A tryptophan on a helix, with a second tryptophan right beside it, is the landmark of this site on the THUMP domain-containing protein from the TACK group. The structures here are models, and each verdict on binding is computed rather than measured.

Target sequence: MWRLLVTTDVGKEQWTWWEILDTIFPYDANVYVRIFNRRGVLLVWSQLPGNQLMKLLMNRLTRAYKLVQFDDCCPARLRDIIFTAKRLVGGLRDISIESEVRGDYLGINEKELTDILIRELNCLGGEKKLMVEVVWDIVGLSLSSRSEGVLRTKRTG

Starting minibinder, 66 residues: MEELKREIRKAEIRFTDRVNDLMLHIYKEGDPEDPETRAALEAIAEEFDTASEIFQRLLDAVDAAQ

Structure prediction before any mutation:
Amino acid sequence: MWRLLVTTDVGKEQWTWWEILDTIFPYDANVYVRIFNRRGVLLVWSQLPGNQLMKLLMNRLTRAYKLVQFDDCCPARLRDIIFTAKRLVGGLRDISIESEVRGDYLGINEKELTDILIRELNCLGGEKKLMVEVVWDIVGLSLSSRSEGVLRTKRTG
Amino acid sequence: MEELKREIRKAEIRFTDRVNDLMLHIYKEGDPEDPETRAALEAIAEEFDTASEIFQRLLDAVDAAQ
């Protein structure tokens, strides 16, 4: 399953790809890291749980800014996004929607996707966030900052 | 014309996946400490940049034809 979104310096995607493989390959020989060249973004597919991947990678990536753990993923089709979002939200209405759309594969922009999800989920707003990351033909979803609230890598000094 | 743009985007994804497969193959078969392995991966990254620009030009050409 697609487990993580990794953001890194634009132009350092291959370096970060190398670091991820070196770290994860000993634990999952089937790990796959998809590069989105010149976009500063990678996706990690693994059999390992996302929280284990987070623990392994947090102190190993030298150019990454953020790791986002997905609770679920789906193809970049609007019907699949809506279905997966409904399943993840489970009837909660005091949530906010944050969408990011990378690439133009989906055919709608971030505002359009957000507006559709607010309508389809009957969202009233709130501090809990449904994060929707559209990355070309794959969508990762995470509920609340706690799923994303896993430690962010910060530059020291 | 939207169908053509969709086919171009699908082709880009397939190409990206083949490049990723090649990079993974080189990683698995190469010696990570060998400068030749590093050079091969860097050369592929350079060609990946060039190919990405081609897909964008194709999408732009479709928009201009409308």
């Amino acid at each position: 399953m697609w487990r993580l979104l990794v953001t890194t310096d634009v132009g350092k995607e291959q370096w970060t790809w190398w670091e991820i493989l070196d770290t994860i390959f000993p634990y999952d020989a089937n790990v796959y890291v998809r590069i989105f060249n010149r976009r500063g973004v990678l996706l990690v597919w693994s059999q390992l749980p996302g929280n284990q991947l987070m623990k392994l990678l947090m102190n190993r990536l030298t150019r990454a800014y953020k790791l986002v753990q997905f609770d679920d993923c789906c193809p970049a089709r609007l019907r699949d996004i809506i279905f997966t979002a409904k399943r993840l939200v489970g009837g909660l209405r005091d949530i906010s929607i944050e969408s990011e759309v990378r690439g133009d594969y989906l055919g709608i922009n971030e505002k359009e996707l957000t507006d559709i999800l607010i309508r389809e989920l009957n969202c009233l707003g709130g501090e809990k966030k449904l994060m929707v990351e559209v990355v070309w033909d794959i969508v990762g979803l995470s509920l609340s900052s706690r799923s994303e609230g896993v430690l962010r890598t910060k530059r020291t000094g | 014309m939207e169908e053509l743009k969709r086919e171009i985007r699908k082709a880009e994804i397939r190409f990206t996946d083949r490049v990723n497969d090649l990079m993974l193959h080189i990683y698995k078969e190469g010696d990570p400490e060998d400068p030749e392995t590093r050079a091969a991966l860097e050369a592929i990254a350079e060609e990946f940049d060039t190919a990405s620009e081609i897909f964008q030009r194709l999408l732009d050409a479709v928009d201009a034809a409308q």

That landmark is the target's W17, which forms a hydrophobic patch with W18, L21 and F25, edged by the acidic D22. Next to it runs a strand carrying Y32 to I35, followed by a loop containing N37, R38 and R39. The binder's first helix lies across the patch and strand, while its second reaches target Q14, W18 and the loop. Each design is made from the running best and compared with it.

### Design 1: Y27I

Y27I is predicted to render the binder less potent at binding the target. The first-helix tyrosine rests against target W17, L21 and F25 and hydrogen-bonds to D22. Isoleucine keeps the hydrophobicity but lacks both the reach and the hydroxyl, which may be why the variant cannot be placed reliably.

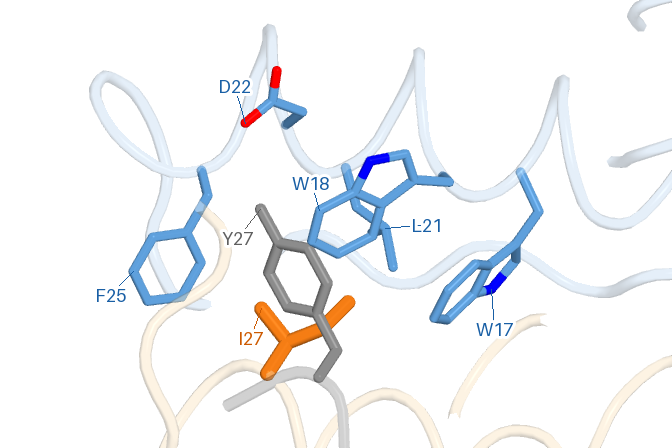
Y27I near target W17, L21, D22 and F25, with the old side chain gray, the new one orange and target residues blue. Only one of the repeated predictions is pictured each time, with dashes for its possible hydrogen bonds; some don't hold up in repeat predictions, and the text doesn't count them.

### Design 2: N20Y

Predicted affinity for N20Y is severely compromised. Binder N20, on the first helix, sits against target Y32. The tyrosine variant has no dependable bound model, so it is only an inference that the ring fits poorly against the strand.

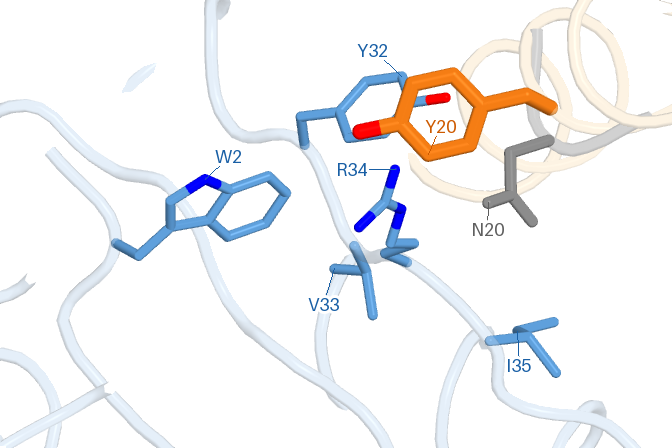
N20Y laid onto the earlier pose, beside target Y32, V33, R34 and I35.

### Design 3: K10R/L24M

With K10R/L24M in place, the target is predicted to be engaged far better than by the running best. Both swaps are on the first helix. Where K10 only grazes target Y105, arginine lies against it. M24 keeps leucine's contacts with target L21 and Y32 and also reaches W17, plausibly because a flexible, unbranched chain threads well between rings.

Elsewhere, binder Y27 picks up target W18 and binder K28 hydrogen-bonds to the backbone of target V31. Binder M23 loses target Q14, and binder D49 loses its salt bridge to target R38. Neither swap can be credited alone, and both carry forward as the new running best.

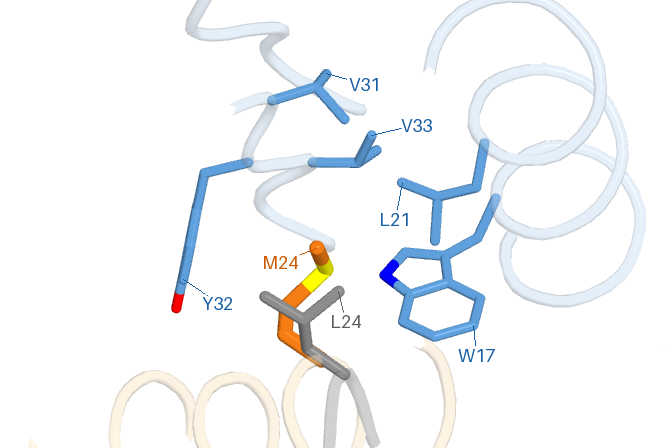
L24M among target W17, L21, V31 and Y32.

### Design 4: D21M

If D21M is made, binding is expected to be far poorer. The first-helix aspartate hydrogen-bonds to target Y32, whereas methionine hardly meets that residue. Binder Y27 also loses target W17, and binder R38 loses target W18. A new salt bridge from binder E12 to target R38 apparently cannot make up for these losses.

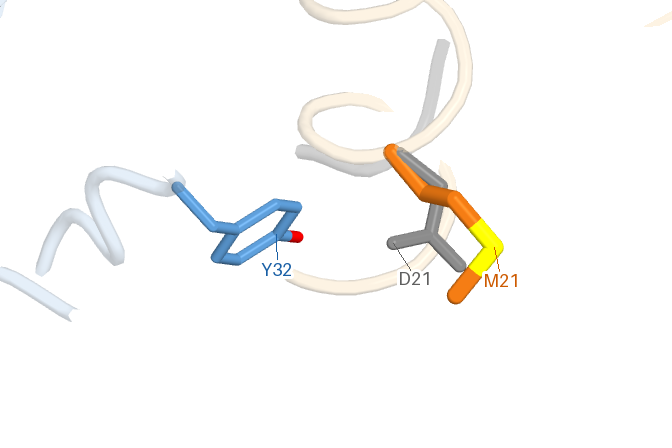
D21M beside target Y32.

### Design 5: N20Y/Y27A

N20Y/Y27A renders the binder far less potent in the prediction, with no trustworthy pose. In the running best, N20 hydrogen-bonds to target W17, Y32 and the V33 backbone, a network tyrosine is unlikely to reproduce. Alanine meanwhile removes the ring covering the hydrophobic patch. N20Y is already very damaging alone, so the cost of Y27A is unclear.

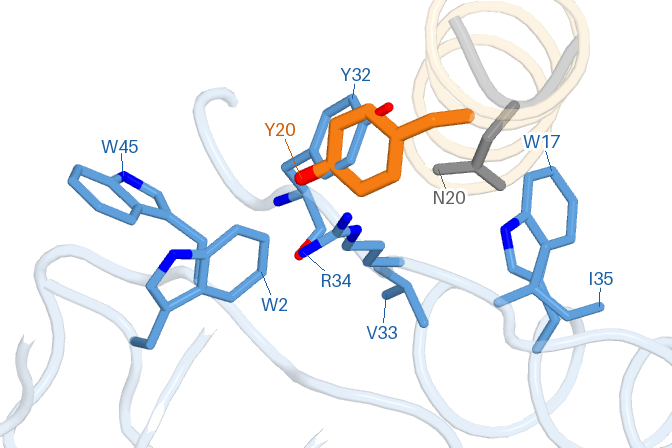
N20Y superimposed on the earlier pose, with target W17, Y32, V33 and I35.

### Design 6: Y27W/A45I

Computed affinity for Y27W/A45I is heavily compromised, and the placement is uncertain. Tryptophan is aromatic, but it is wider than tyrosine and has no hydroxyl to offer target D22. On the second helix, isoleucine adds branched bulk where alanine touches target Q14. Either could be responsible.

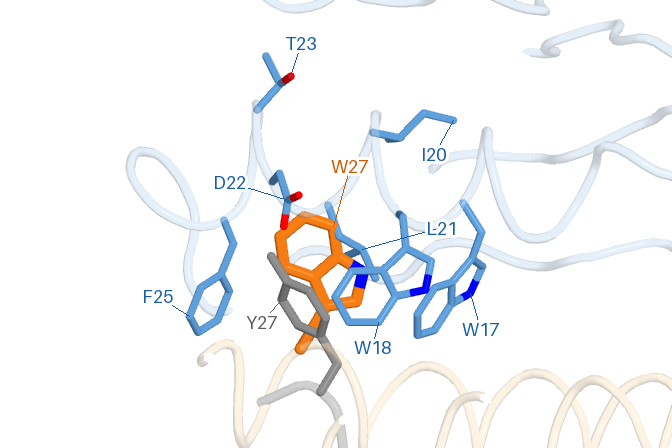
Y27W laid onto the earlier pose, near target W17, W18, L21, D22 and F25.

### Design 7: M24F/R38Y

With M24F/R38Y in place, modelled engagement is worse than for the running best. F24 touches target L21, V31 and Y32 but gives up W17. Binder position 38, on the second helix, contacts target W18 with either side chain. Binder Y27 also loses target W17, and binder K28 loses its hydrogen bonds to the target backbone at A29 and V31. The rigid ring at 24 may disturb its neighbours, though the swaps are not separated.

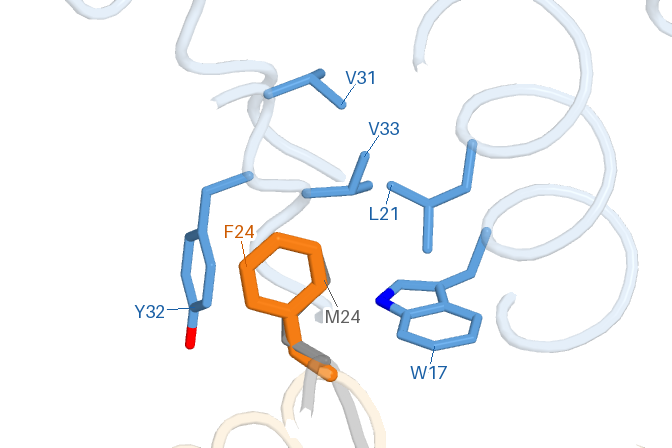
M24F with target W17, L21, V31 and Y32.

### Design 8: N20W/Y27W

If N20W/Y27W is made, predicted binding is much poorer. The swaps put bulky indoles in place of the side chains that hydrogen-bond to the target's strand and to its D22. No convincing complex emerges, so crowding and lost polar contacts are only plausible explanations.

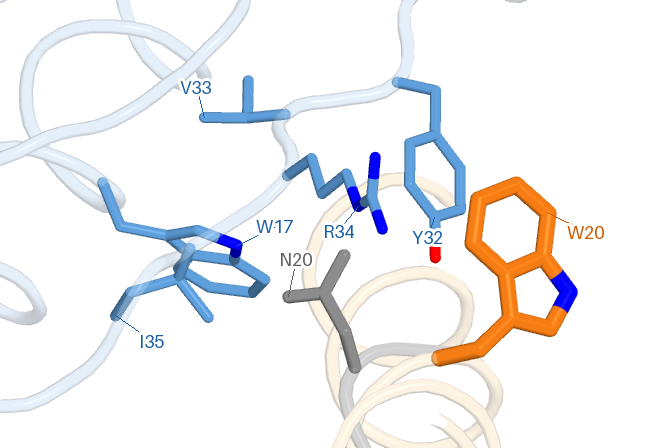
N20W overlaid on the earlier pose, by target W17, Y32, V33 and I35.

### Design 9: N20E/L41F

N20E/L41F is computed to make the binder less potent. E20 keeps a hydrogen bond to target Y32, but trades those to W17 and the V33 backbone for one to the I35 backbone and a salt bridge with R34. On the second helix, F41 retains target W17 and W18 and adds Q14.

Binder D21 and M24 both lose target Y32, however, and binder R9 comes near the like-charged target R39. The new contacts seem to be worth less than the arrangement they replace.

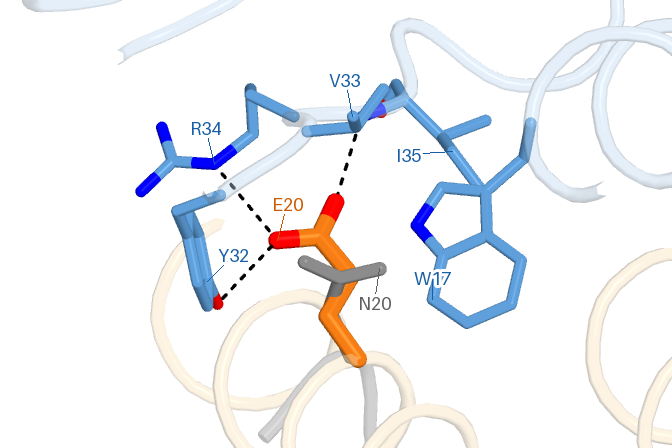
N20E facing target W17, Y32, V33, R34 and I35.

### Design 10: M24V/F48A

Expected affinity for M24V/F48A is sharply reduced, and no bound arrangement is reliable. Valine is probably too short to span target W17, L21 and Y32 as methionine does. Alanine strips away the second-helix side chain that meets target I35 and N37. The blame cannot be divided between them.

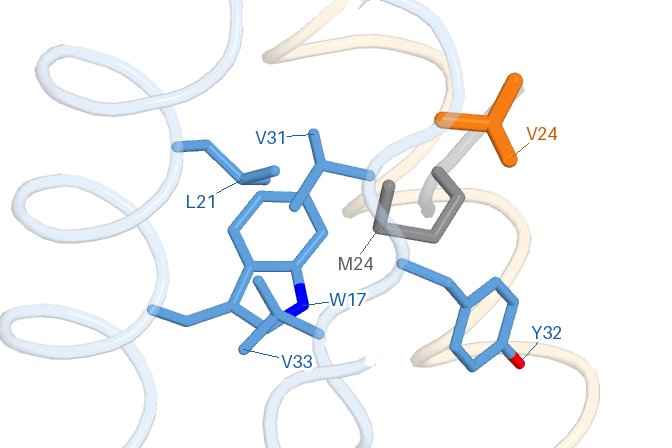
M24V placed on the earlier pose, among target W17, L21 and Y32.

### Design 11: N20Q

With N20Q in place, the target is predicted to be engaged far worse than by the running best. Glutamine offers the same amide just one methylene farther out, yet the model no longer settles on a pose. This suggests that the hydrogen bonds to target W17, Y32 and V33 depend on asparagine's exact length.

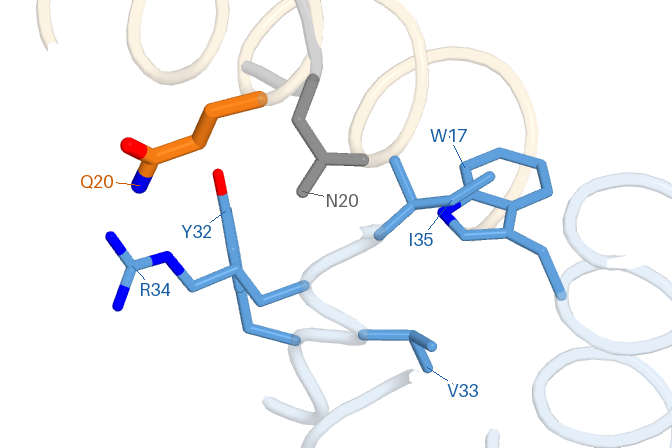
N20Q laid onto the earlier pose, beside target W17, Y32 and V33.

### Design 12: I13L/Y27F

If I13L/Y27F is made, binding is expected to be far weaker, and the pose is unresolved. Leucine reshapes the first-helix side chain that touches target Y105 and W136. Phenylalanine keeps the ring at 27 but cannot hydrogen-bond to target D22 or the nearby backbone. The missing hydroxyl is a reasonable suspect, although I13L may contribute.

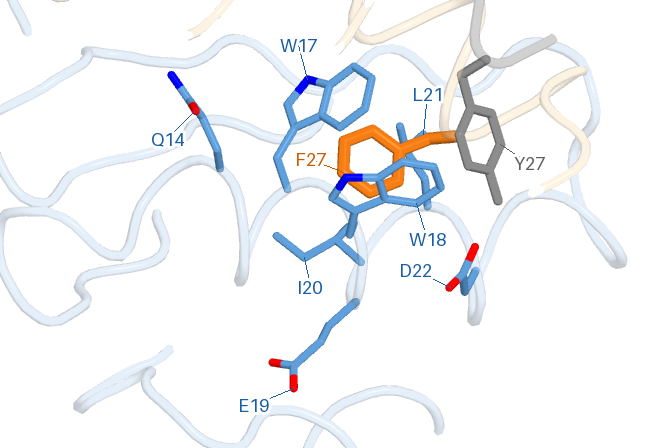
Y27F overlaid on the earlier pose, near target W17, W18, L21 and D22.

### Design 13: D21W

D21W leaves the binder with far lower predicted potency and no dependable pose. Like methionine, tryptophan replaces the small carboxylate that hydrogen-bonds to target Y32 with something larger and mostly nonpolar. Together, the two results suggest that this position needs a compact hydrogen-bond acceptor.

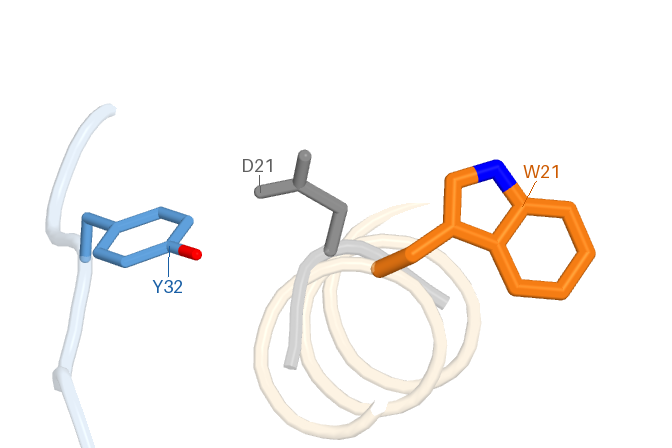
D21W superimposed on the earlier pose, next to target Y32.

### Design 14: R9K/A45L

Predicted affinity for R9K/A45L is essentially unaltered. On the first helix, lysine preserves arginine's salt bridge with target D104. L45 still touches target Q14, adds a backbone hydrogen bond to it and reaches W18, while binder Y27 and L41 both lose target W17. Gains and losses may cancel, and neither swap is carried forward.

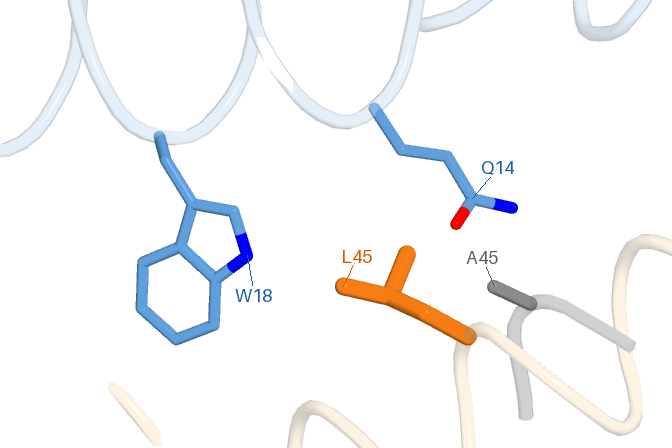
A45L beside target Q14 and W18.

### Design 15: I13Y/Y27K

With I13Y/Y27K in place, computed engagement is far worse than for the running best. Locally, both swaps look reasonable. Y13 keeps target Y105 and W136 and hydrogen-bonds to the Y105 backbone. K27 lies along target W17, W18 and L21 and forms a salt bridge with D22.

Lysine does give up target F25 and tyrosine's bonds to the target backbone, though. Binder N20 also loses its hydrogen bonds to target W17 and Y32, so part of the cost may arise away from the swapped positions.

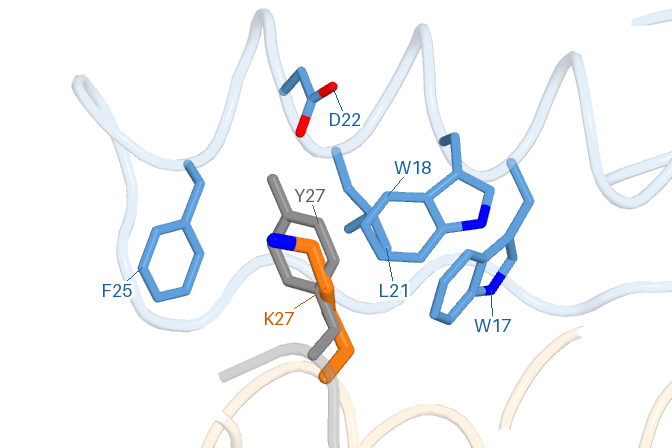
Y27K with target W17, W18, L21, D22 and F25.

### Design 16: M23L/Y27F

If M23L/Y27F is made, binding is predicted to be much poorer, with no credible placement. Binder M23 lies against target W17 from the first helix, and branched leucine may fit there less well. Both designs containing Y27F fare badly, which strengthens the case for the hydroxyl without isolating it.

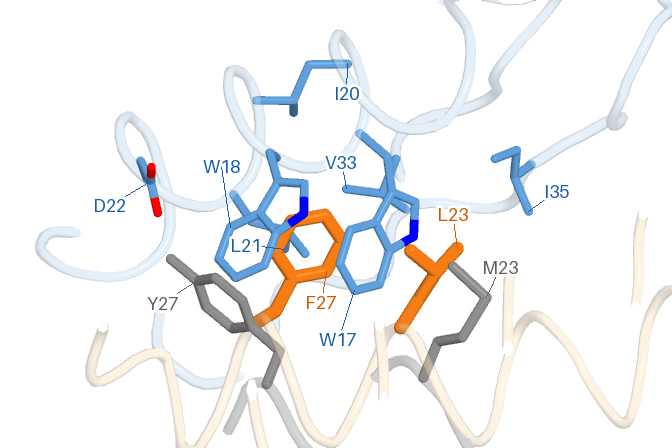
Y27F and M23L laid onto the earlier pose, around target W17, W18, L21, D22 and I35.

### Design 17: F48L

F48L is predicted to render the binder far more potent at binding the target. Phenylalanine touches target I35 and N37, while leucine keeps only N37. The gains appear elsewhere: binder D49 and the backbone of binder A45 hydrogen-bond to target Q14, and binder E12 forms a salt bridge with target R39. Binder L41 loses target W17. The smaller side chain may let the helices settle more favourably, and the swap is kept.

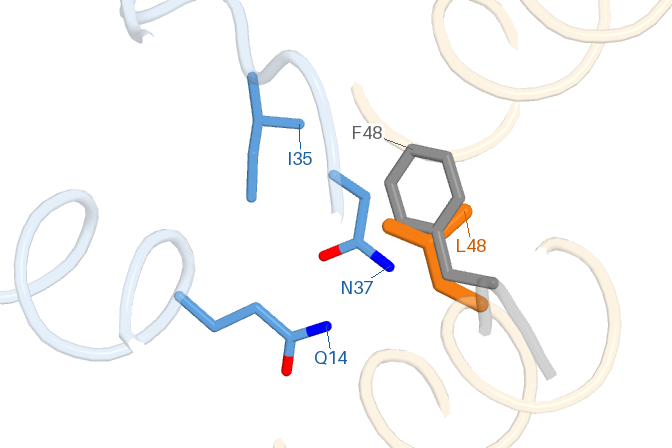
F48L near target Q14, I35 and N37.

### What this target wants

The best design overall is K10R/L24M/F48L, with a confidently modelled interface and far better predicted binding than the start.

Final sequence: MEELKREIRRAEIRFTDRVNDLMMHIYKEGDPEDPETRAALEAIAEELDTASEIFQRLLDAVDAAQ

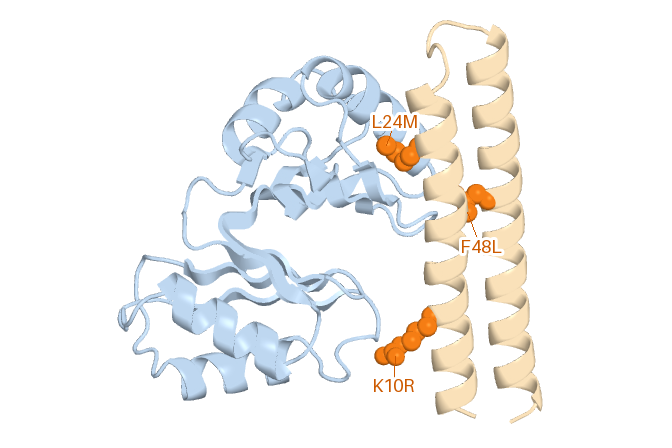
The whole final complex, with the target pale blue, the binder pale orange and side chains that differ from the start as orange spheres.

The predictions favor a first helix that combines precise hydrogen bonding with hydrophobic packing. Keep asparagine at 20 for target W17, Y32 and the V33 backbone, and aspartate at 21 for target Y32. Keep tyrosine at 27, where the ring covers the target's hydrophobic patch and the hydroxyl reaches its D22. Flexible methionine at 24, among target W17, L21 and Y32, is favored together with arginine at 10, against target Y105.

On the second helix, the predictions prefer leucine to phenylalanine at 48, beside target N37. The edges look more forgiving: lysine at 9, still paired with target D104, is tolerated along with leucine at 45.

Avoid longer or bulkier side chains at binder position 20, large hydrophobes at 21, and replacements for Y27, even ones that look conservative. Valine and phenylalanine at 24 also look unfavourable, though each appears only alongside another swap. Above all, an added contact is no reason to expect tighter binding if it disturbs the binder's fit around target W17 and Y32.